Scientist: The target is Elongin-B, and the binder is a 77-residue minibinder.
Target sequence: MDVFLMIRRHKTTIFTDAKESTSVYELKRIVEGILKRPPEDQRLYKDDMELEDMQTLGNCGFTNQTARPQSPGTVGLAFRLSDDSFEQLRMEPFSTPPELPDVMKPQDSGSTGNEQAVQ
Starting design: GKEEILKKLKEILLKFKERKKDKKLIKKVEKIAKEVEKIIEKIKDESEMRDILAGFVPFLMQLLKKNGGKRFTFVIQ

Computed backbone of the complex, before any changes:
Amino acid sequence: MDVFLMIRRHKTTIFTDAKESTSVYELKRIVEGILKRPPEDQRLYKDDMELEDMQTLGNCGFTNQTARPQSPGTVGLAFRLSDDSFEQLRMEPFSTPPELPDVMKPQDSGSTGNEQAVQ
Amino acid sequence: GKEEILKKLKEILLKFKERKKDKKLIKKVEKIAKEVEKIIEKIKDESEMRDILAGFVPFLMQLLKKNGGKRFTFVIQ
């Protein structure tokens, strides 16, 4: 099952696909290839919960139904500062953007106009 | 700056075109990319420019999701 993620730290956003069976450690290796920091220097988070290397993304709550292309799952990323410390988890909030083209707007099945009385 | 953001937009579009060979779809996506470029040109705040670009990537990923096989990664900084 495919999952779609944003891995976010400060101003950096990495968009990637993976599998529900992908491990957190494998995700750290993807980050390493891009940002050049080894897995031992990374902490990944879902909300406020640090993710453990041996967990799968599915076990962390990233599923094909919740981590979709236009509504990706968010993974927080923090880097090690020293042998004994990591930086505080921090992601720059998305600002209020100017008007997006309609075709780019999320088409989540949970959107209001999507419910049908006929069912 | 703005020049760097616009360069990234072109890189993202090229990466999409490498994966998708449907000529009609490519023309549609190129038209949308021009609209995105125009929006970015009118923005002064670099953070807002990144947010617009961040909306373009999920749109492209949705169009690619049926290709299967290869991991598809975009980076915005």
Every structure and every binding effect discussed here is a computer prediction, not a measurement.

Scientist: The first mutant carries two mutations, I to F at position 32 in helix 2 and R to W at position 50 in helix 3. What do they do?

Colleague: Predicted affinity falls sharply, so the starting design remains the best design so far. I32 packs against the target's V103 and M104. F32 keeps both and adds L100. R50 merely sits near the target's K11, a like charge, and W50 finds no steady partner. Binder residue F59 also loses V103. These contacts don't explain so large a drop, and the two mutations can't be separated.

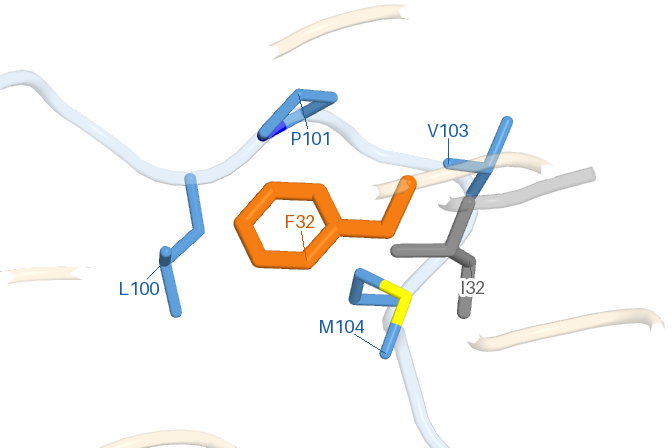
I32F in close-up, with the old side chain in gray, the new one in orange, and target residues L100, P101, V103 and M104 in blue. The close-ups each come from a single predicted structure, whose polar contacts are dashed; the text follows the consensus of the predictions, so the two can differ.

Scientist: Next come E to L at position 48 and P to F at position 58, both in helix 3, with R to T at position 71 in the loop before the strand. How does that mutant do?

Colleague: It is predicted to be deleterious, and none of the three is kept. E48 packs on the target's P98, while L48 only grazes S95 and T96. F58 holds P58's contact with the target's F15 and adds M6 and P72. R71 packs on the target's I30, but T71 makes only slight contact with T16 and D17. The whole binder also shifts in the model, and Q62 loses its hydrogen bond to the target's Q70. Shortening R71 may cost contact, though the shift blurs any single cause.

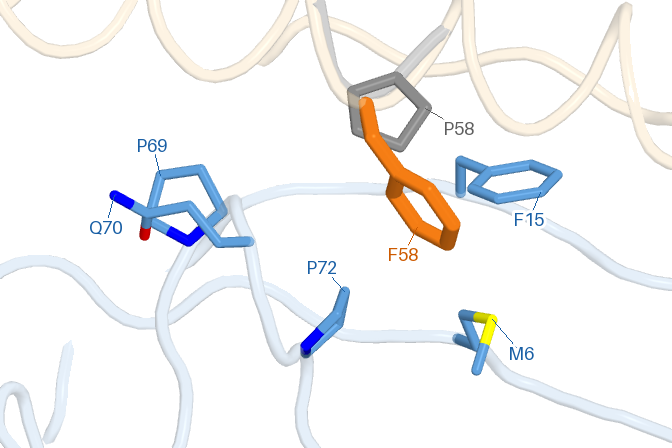
P58F in close-up, with target residues M6, F15, P69, Q70 and P72.

Scientist: What about I to W at position 39 in helix 2, together with S to A at position 47 in helix 3?

Colleague: This pair is predicted to diminish binding, so the best design so far is unchanged. I39 packs on the target's P101. W39 covers P98, E99 and L100 as well, while position 47 lightly touches S95 before and after. The contacts don't explain the loss. They do show that a larger modelled footprint is no guarantee of stronger predicted binding.

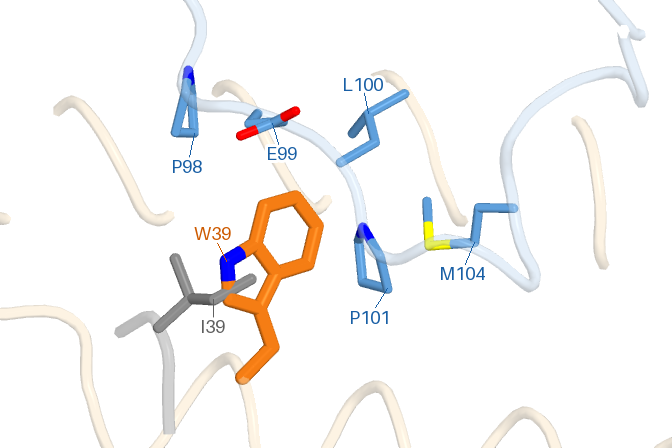
I39W in close-up, with target residues P98, E99, L100, P101 and M104.

Scientist: Three helix 3 mutations now: E to H at position 48, I to T at position 52 and A to Y at position 54. What is the effect?

Colleague: Predicted affinity falls, and the mutant is set aside. H48 gives up E48's packing on the target's P98 for a faint touch on S95 and T96. T52 also loses I52's firm hold on P98. Y54, by contrast, keeps A54's contacts with the target's F15 and F94, and adds packing and a hydrogen bond to T13. One plausible reason for the fall is that T is more polar than I and suits P98 less well. The trio doesn't show what Y54 does alone.

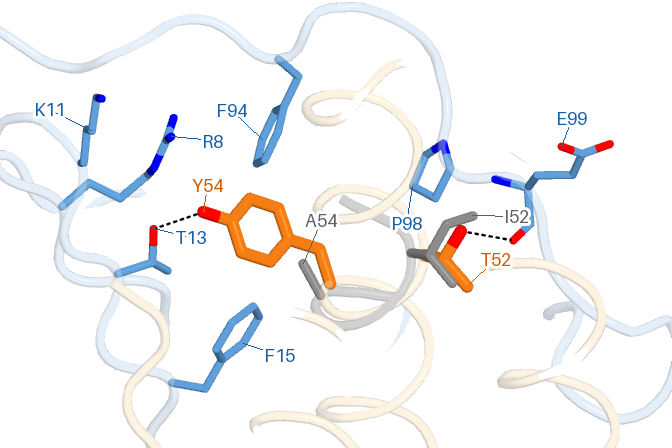
A54Y and I52T in close-up, with target residues R8, K11, T13, F15, F94, P98 and E99.

Scientist: Position 47 again, this time S to K and nothing else. Does it matter?

Colleague: Yes, this mutation is predicted to boost binding, and K47 joins the best design so far. S47 barely reached the target's S95. K47 packs on the target's E92, and its side chain hydrogen-bonds to the backbone of P93. Nearby, R50 now packs on the target's K11 and forms a salt bridge with E92. F59 loses V103. The likely reason is charge: a positive side chain suits the negative E92.

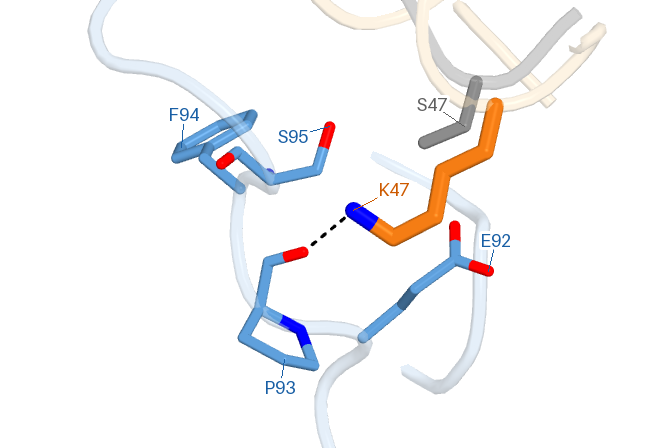
S47K in close-up, with target residues E92, P93, F94 and S95.

Scientist: With K47 in place, what happens with E to D at position 48 and Q to I at position 77, in the tail after the strand?

Colleague: The pair is predicted to be neutral, and the best design so far stays as it is. E48 only grazes the target's S95, whereas D48 hydrogen-bonds to it. Q77 packs on the target's T12, and I77 touches T12 and K11 lightly. Elsewhere, P58 gains Q70 and R71 gains D17, but R50 loses its packing on K11. The gains and losses may simply offset each other.

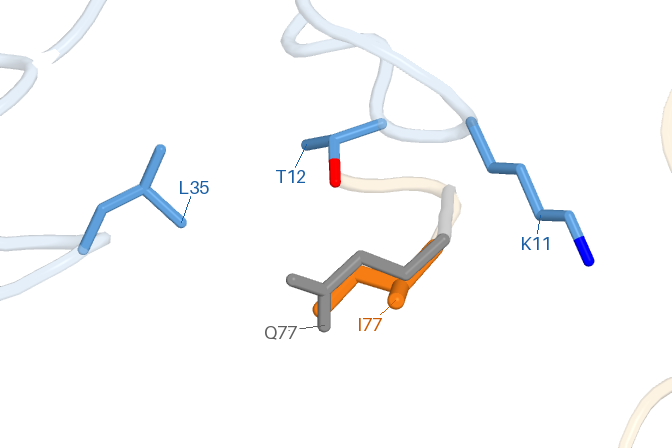
Q77I in close-up, with target residues K11, T12 and L35.

Scientist: Now one mutation in the strand, I to R at position 76. How does the mutant fare?

Colleague: Predicted affinity drops steeply, and I76 stays. I76 pairs backbone to backbone with the target's T13, and its side chain packs on F15. For R76 the model settles on no reliable placement, so its new contacts can't be described. A long, charged side chain is probably a poor match for greasy F15.

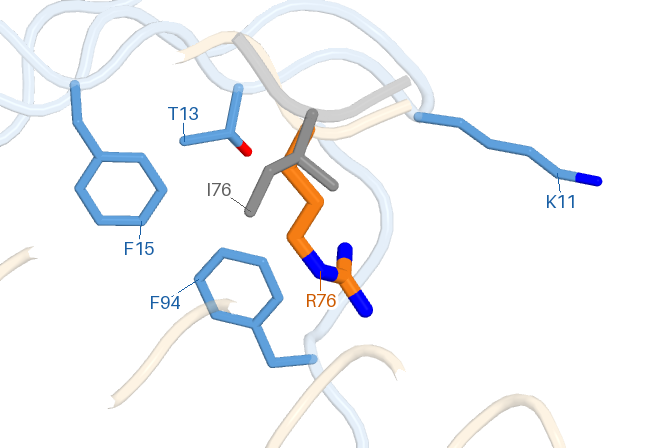
I76R in close-up, with target residues K11, T13, F15 and F94.

Scientist: Helix 3 once more, with R to Y at position 50, D to E at position 51 and G to S at position 55. What changes?

Colleague: The three together are predicted to be deleterious, so none is carried forward. Y50 has no steady contact, which removes R50's salt bridge with the target's E92. K47 loses its contacts with E92 and P93 too. E51 keeps a side-chain hydrogen bond to S95, but not D51's second one, to the S95 backbone. S55 gains packing on L100. Losing the positive charge opposite E92 is a reasonable suspect, though not an isolated one.

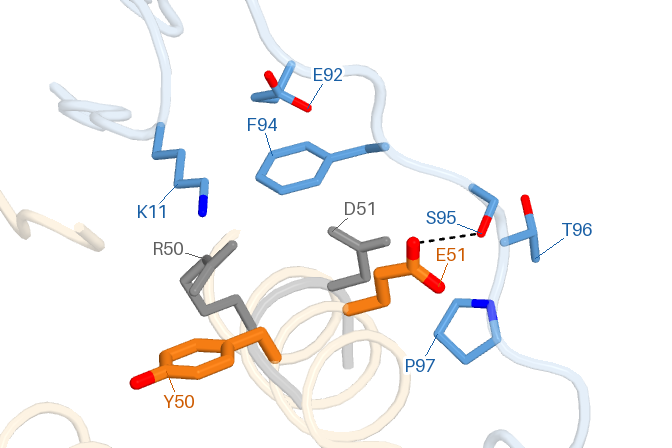
D51E and R50Y in close-up, with target residues K11, E92, F94, S95, T96 and P97.

Scientist: What if position 50 becomes F, alongside I to L at position 39 and F to A at position 74 in the strand?

Colleague: That mutant is predicted to bind far more weakly, and the best design so far holds. L39 still packs on the target's P101, and A74 keeps the backbone pairing with F15. F50, however, has no steady contact, so the salt bridge with E92 is gone again. K47 loses its packing on E92, and F72 lets go of the target's F4 and D17. The lost charge pairing may contribute, but three mutations share the result.

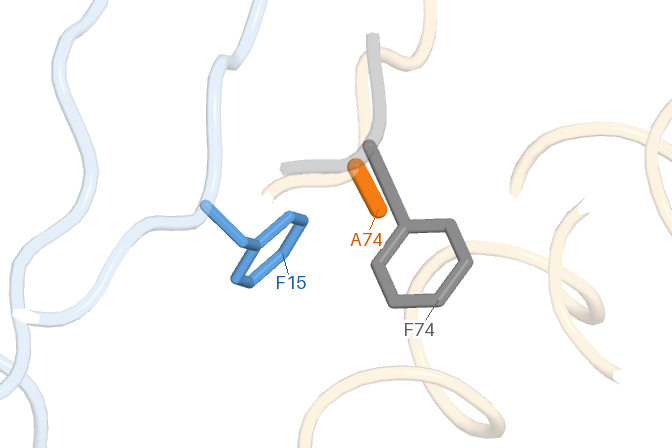
F74A in close-up, with target residue F15.

Scientist: And D to I at position 51, alone?

Colleague: Predicted affinity falls heavily, and D51 is retained. D51 packs on the target's F94 and makes two hydrogen bonds to S95, one to its side chain and one to its backbone. I51 packs on F94, S95 and P97 but makes neither bond. K47 also loses E92 and P93. Since this is a single mutation, the fall belongs to it, and the likely reason is that I has no polar group to offer S95.

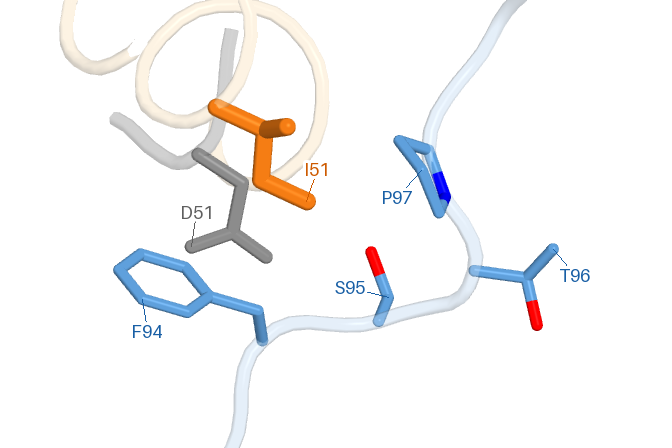
D51I in close-up, with target residues F94, S95, T96 and P97.

Scientist: Then E to Q at position 48 with F to S at position 56, both in helix 3?

Colleague: This mutant is predicted to be strongly deleterious and is dropped. Q48 brushes the target's S95 just as E48 does. S56 still touches M104, where F56 packs, but it is small and polar, probably a weaker partner for that greasy side chain. R50 also loses K11 and its salt bridge with E92, so position 56 can't take all the blame.

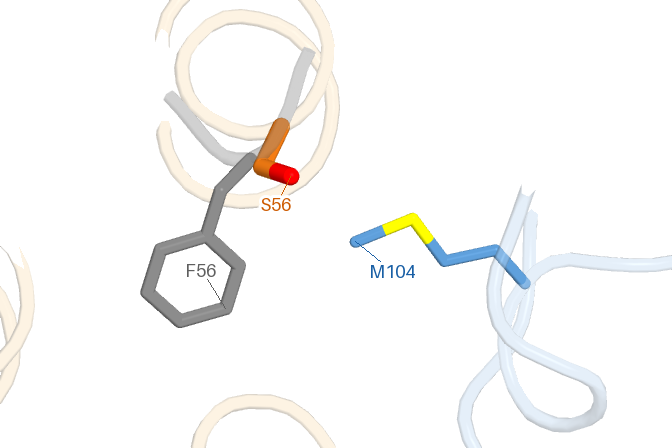
F56S in close-up, with target residue M104.

Scientist: Two more in helix 3: A to M at position 54 and P to K at position 58. What do they do?

Colleague: Predicted affinity rises, and both M54 and K58 enter the best design so far. A54 packs on the target's F94 alone, while M54 also reaches T13 and F15. K58 keeps P58's contact with F15 and adds Q70 and P72. Around them, F59 regains V103, and M61 trades F4 and T16 for P69 and P72. Longer side chains probably help by covering more of the target, but the pair shares the credit.

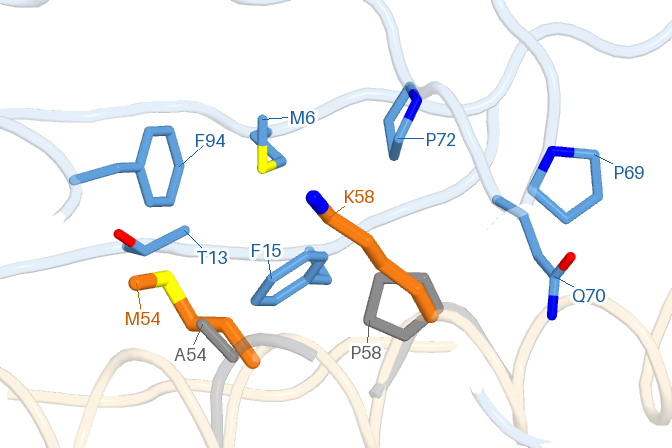
P58K and A54M in close-up, with target residues M6, T13, F15, P69, Q70, P72 and F94.

Scientist: On that design, how about E to K at position 35 and I to V at position 39, both in helix 2, plus I to V at position 52?

Colleague: Predicted binding is essentially unchanged, so the three are not adopted. K35 packs on the target's P101, which E35 hardly touched. V39 loses P101 and only brushes E99. V52 keeps P98 but gives up L100. V is smaller than I, so some lost contact is expected, and K35 may make up for part of it.

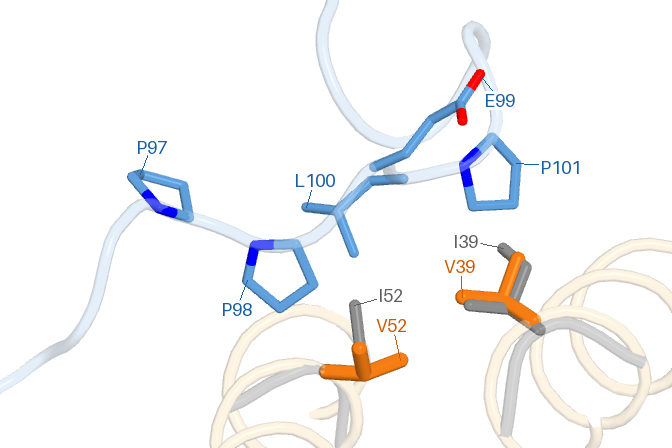
I52V and I39V in close-up, with target residues P97, P98, E99, L100 and P101.

Scientist: Next, D to E at position 51, M to Y at position 54 and I to V at position 76. Better or worse?

Colleague: Together they are predicted to be beneficial, and all three are carried forward. E51 makes side-chain hydrogen bonds to both the side chain and the backbone of the target's S95, and packs on P98. Y54 keeps M54's contacts with T13, F15 and F94, and adds a hydrogen bond to T13. V76 preserves the backbone pairing with T13 but loses its packing on F15. The added polar contacts may outweigh that loss, though no single mutation can claim the gain.

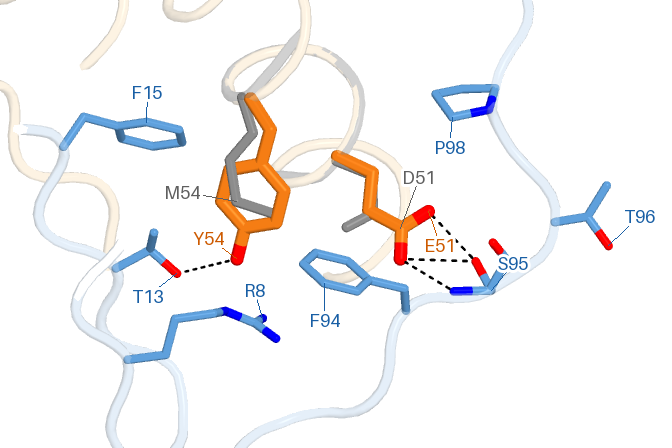
M54Y and D51E in close-up, with target residues R8, T13, F15, F94, S95, T96 and P98.

Scientist: What follows from K to E at position 58, R to K at position 71 and F to Y at position 74?

Colleague: A large predicted loss, so K58, R71 and F74 all stay. E58 keeps the target's P72 but drops F15 and Q70. K71 looks good on paper, with a salt bridge to D17, a hydrogen bond to that residue's backbone, and I30 still covered. Y74 retains the backbone pairing with F15. The contacts lost at position 58 may matter, but they don't account for a fall this large.

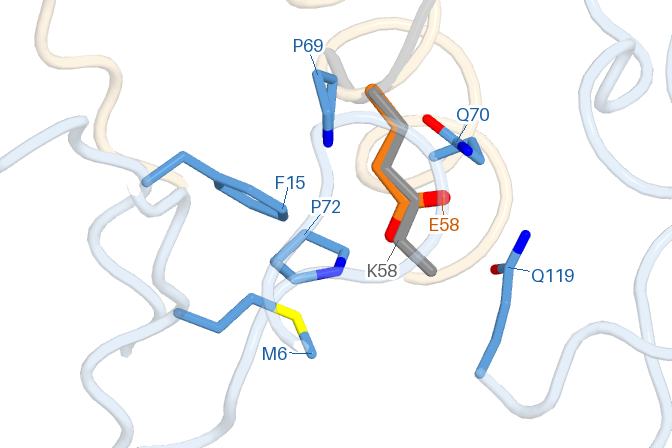
K58E in close-up, with target residues M6, F15, P69, Q70, P72 and Q119.

Scientist: Y back to M at position 54, then, with G to E at position 55 and Q to M at position 62, all in helix 3?

Colleague: The mutant is predicted to be neutral overall, and the best design so far keeps Y54, G55 and Q62. M54 loses the hydrogen bond to the target's T13 but still packs on T13, F15 and F94. E55 packs on L100, which G55 scarcely touched. M62 leaves P69 for Q70, N114 and E115. The new packing may offset the lost hydrogen bond.

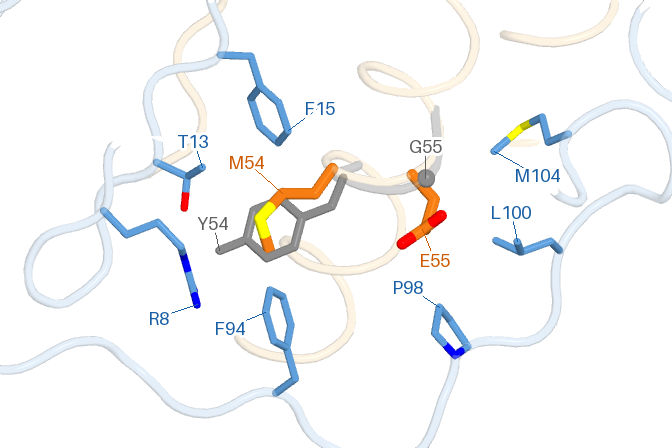
Y54M and G55E in close-up, with target residues R8, T13, F15, F94, P98, L100 and M104.

Scientist: And Q to N at position 77, by itself?

Colleague: Predicted affinity barely moves, and Q77 remains. Q77 packs on the target's T12 and hydrogen-bonds to it. N77, one carbon shorter, keeps the packing and loses the bond. V75 also lets go of I14. This tail contact seems to carry little weight.

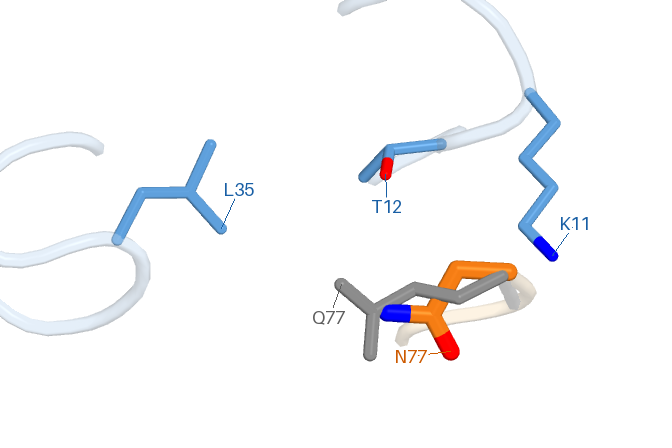
Q77N in close-up, with target residues K11, T12 and L35.

Scientist: Which design ends up on top?

Colleague: The one that gained E51, Y54 and V76 on top of K47, M54 and K58, with Y54 replacing M54. It differs from the start at positions 47, 51, 54, 58 and 76, and its predicted affinity is far higher.
Final design: GKEEILKKLKEILLKFKERKKDKKLIKKVEKIAKEVEKIIEKIKDEKEMREILYGFVKFLMQLLKKNGGKRFTFVVQ

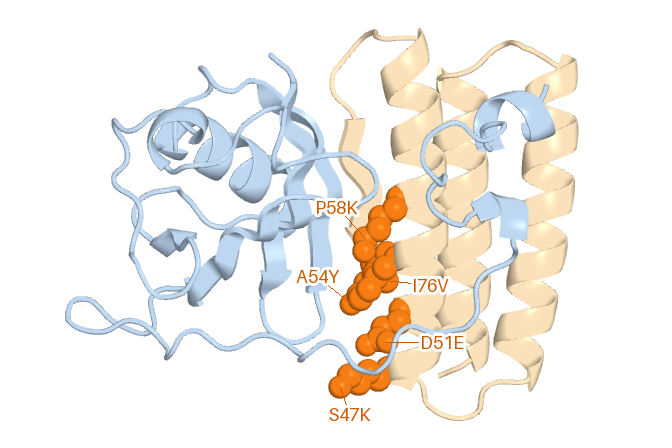
The whole final complex, with the target in pale blue, the binder in pale orange, and the side chains that differ from the start as orange spheres.

Scientist: So what does Elongin-B want from a binder?

Colleague: The predictions favor a helix 3 that meets charge with charge and grease with grease. Position 47 wants a positive side chain near the target's E92; K there is the clearest single gain. Position 50 probably wants to stay R, since W, Y and F each lose steady contact in mutants that fall, though always with other mutations alongside. Position 51 needs an acid to hydrogen-bond with S95. I fails there alone, while E appears in one losing trio and one winning one.

Position 54 favors a large side chain against T13, F15 and F94, with M and Y seemingly close. K at position 58 looks favorable beside F15, Q70 and P72, while F and E there appear only in losing groups. F56 is best left facing M104, with the same doubt about shared blame.

In helix 2, I32 and I39 supply greasy contact with V103, M104 and P101. Bulkier F or W brings no predicted benefit there, and V at position 39 seems tolerated. In the strand, the backbone pairing of positions 74 and 76 with F15 and T13 runs through the best design. Position 76 should stay greasy, as R alone is strongly unfavorable. Keeping that pairing isn't enough, though: the mutants with A or Y at position 74 keep it and still fall. Position 77 is forgiving.

What to avoid, then, is a charge against F15, a greasy side chain in place of the acid at S95, and the assumption that more contacts mean tighter predicted binding.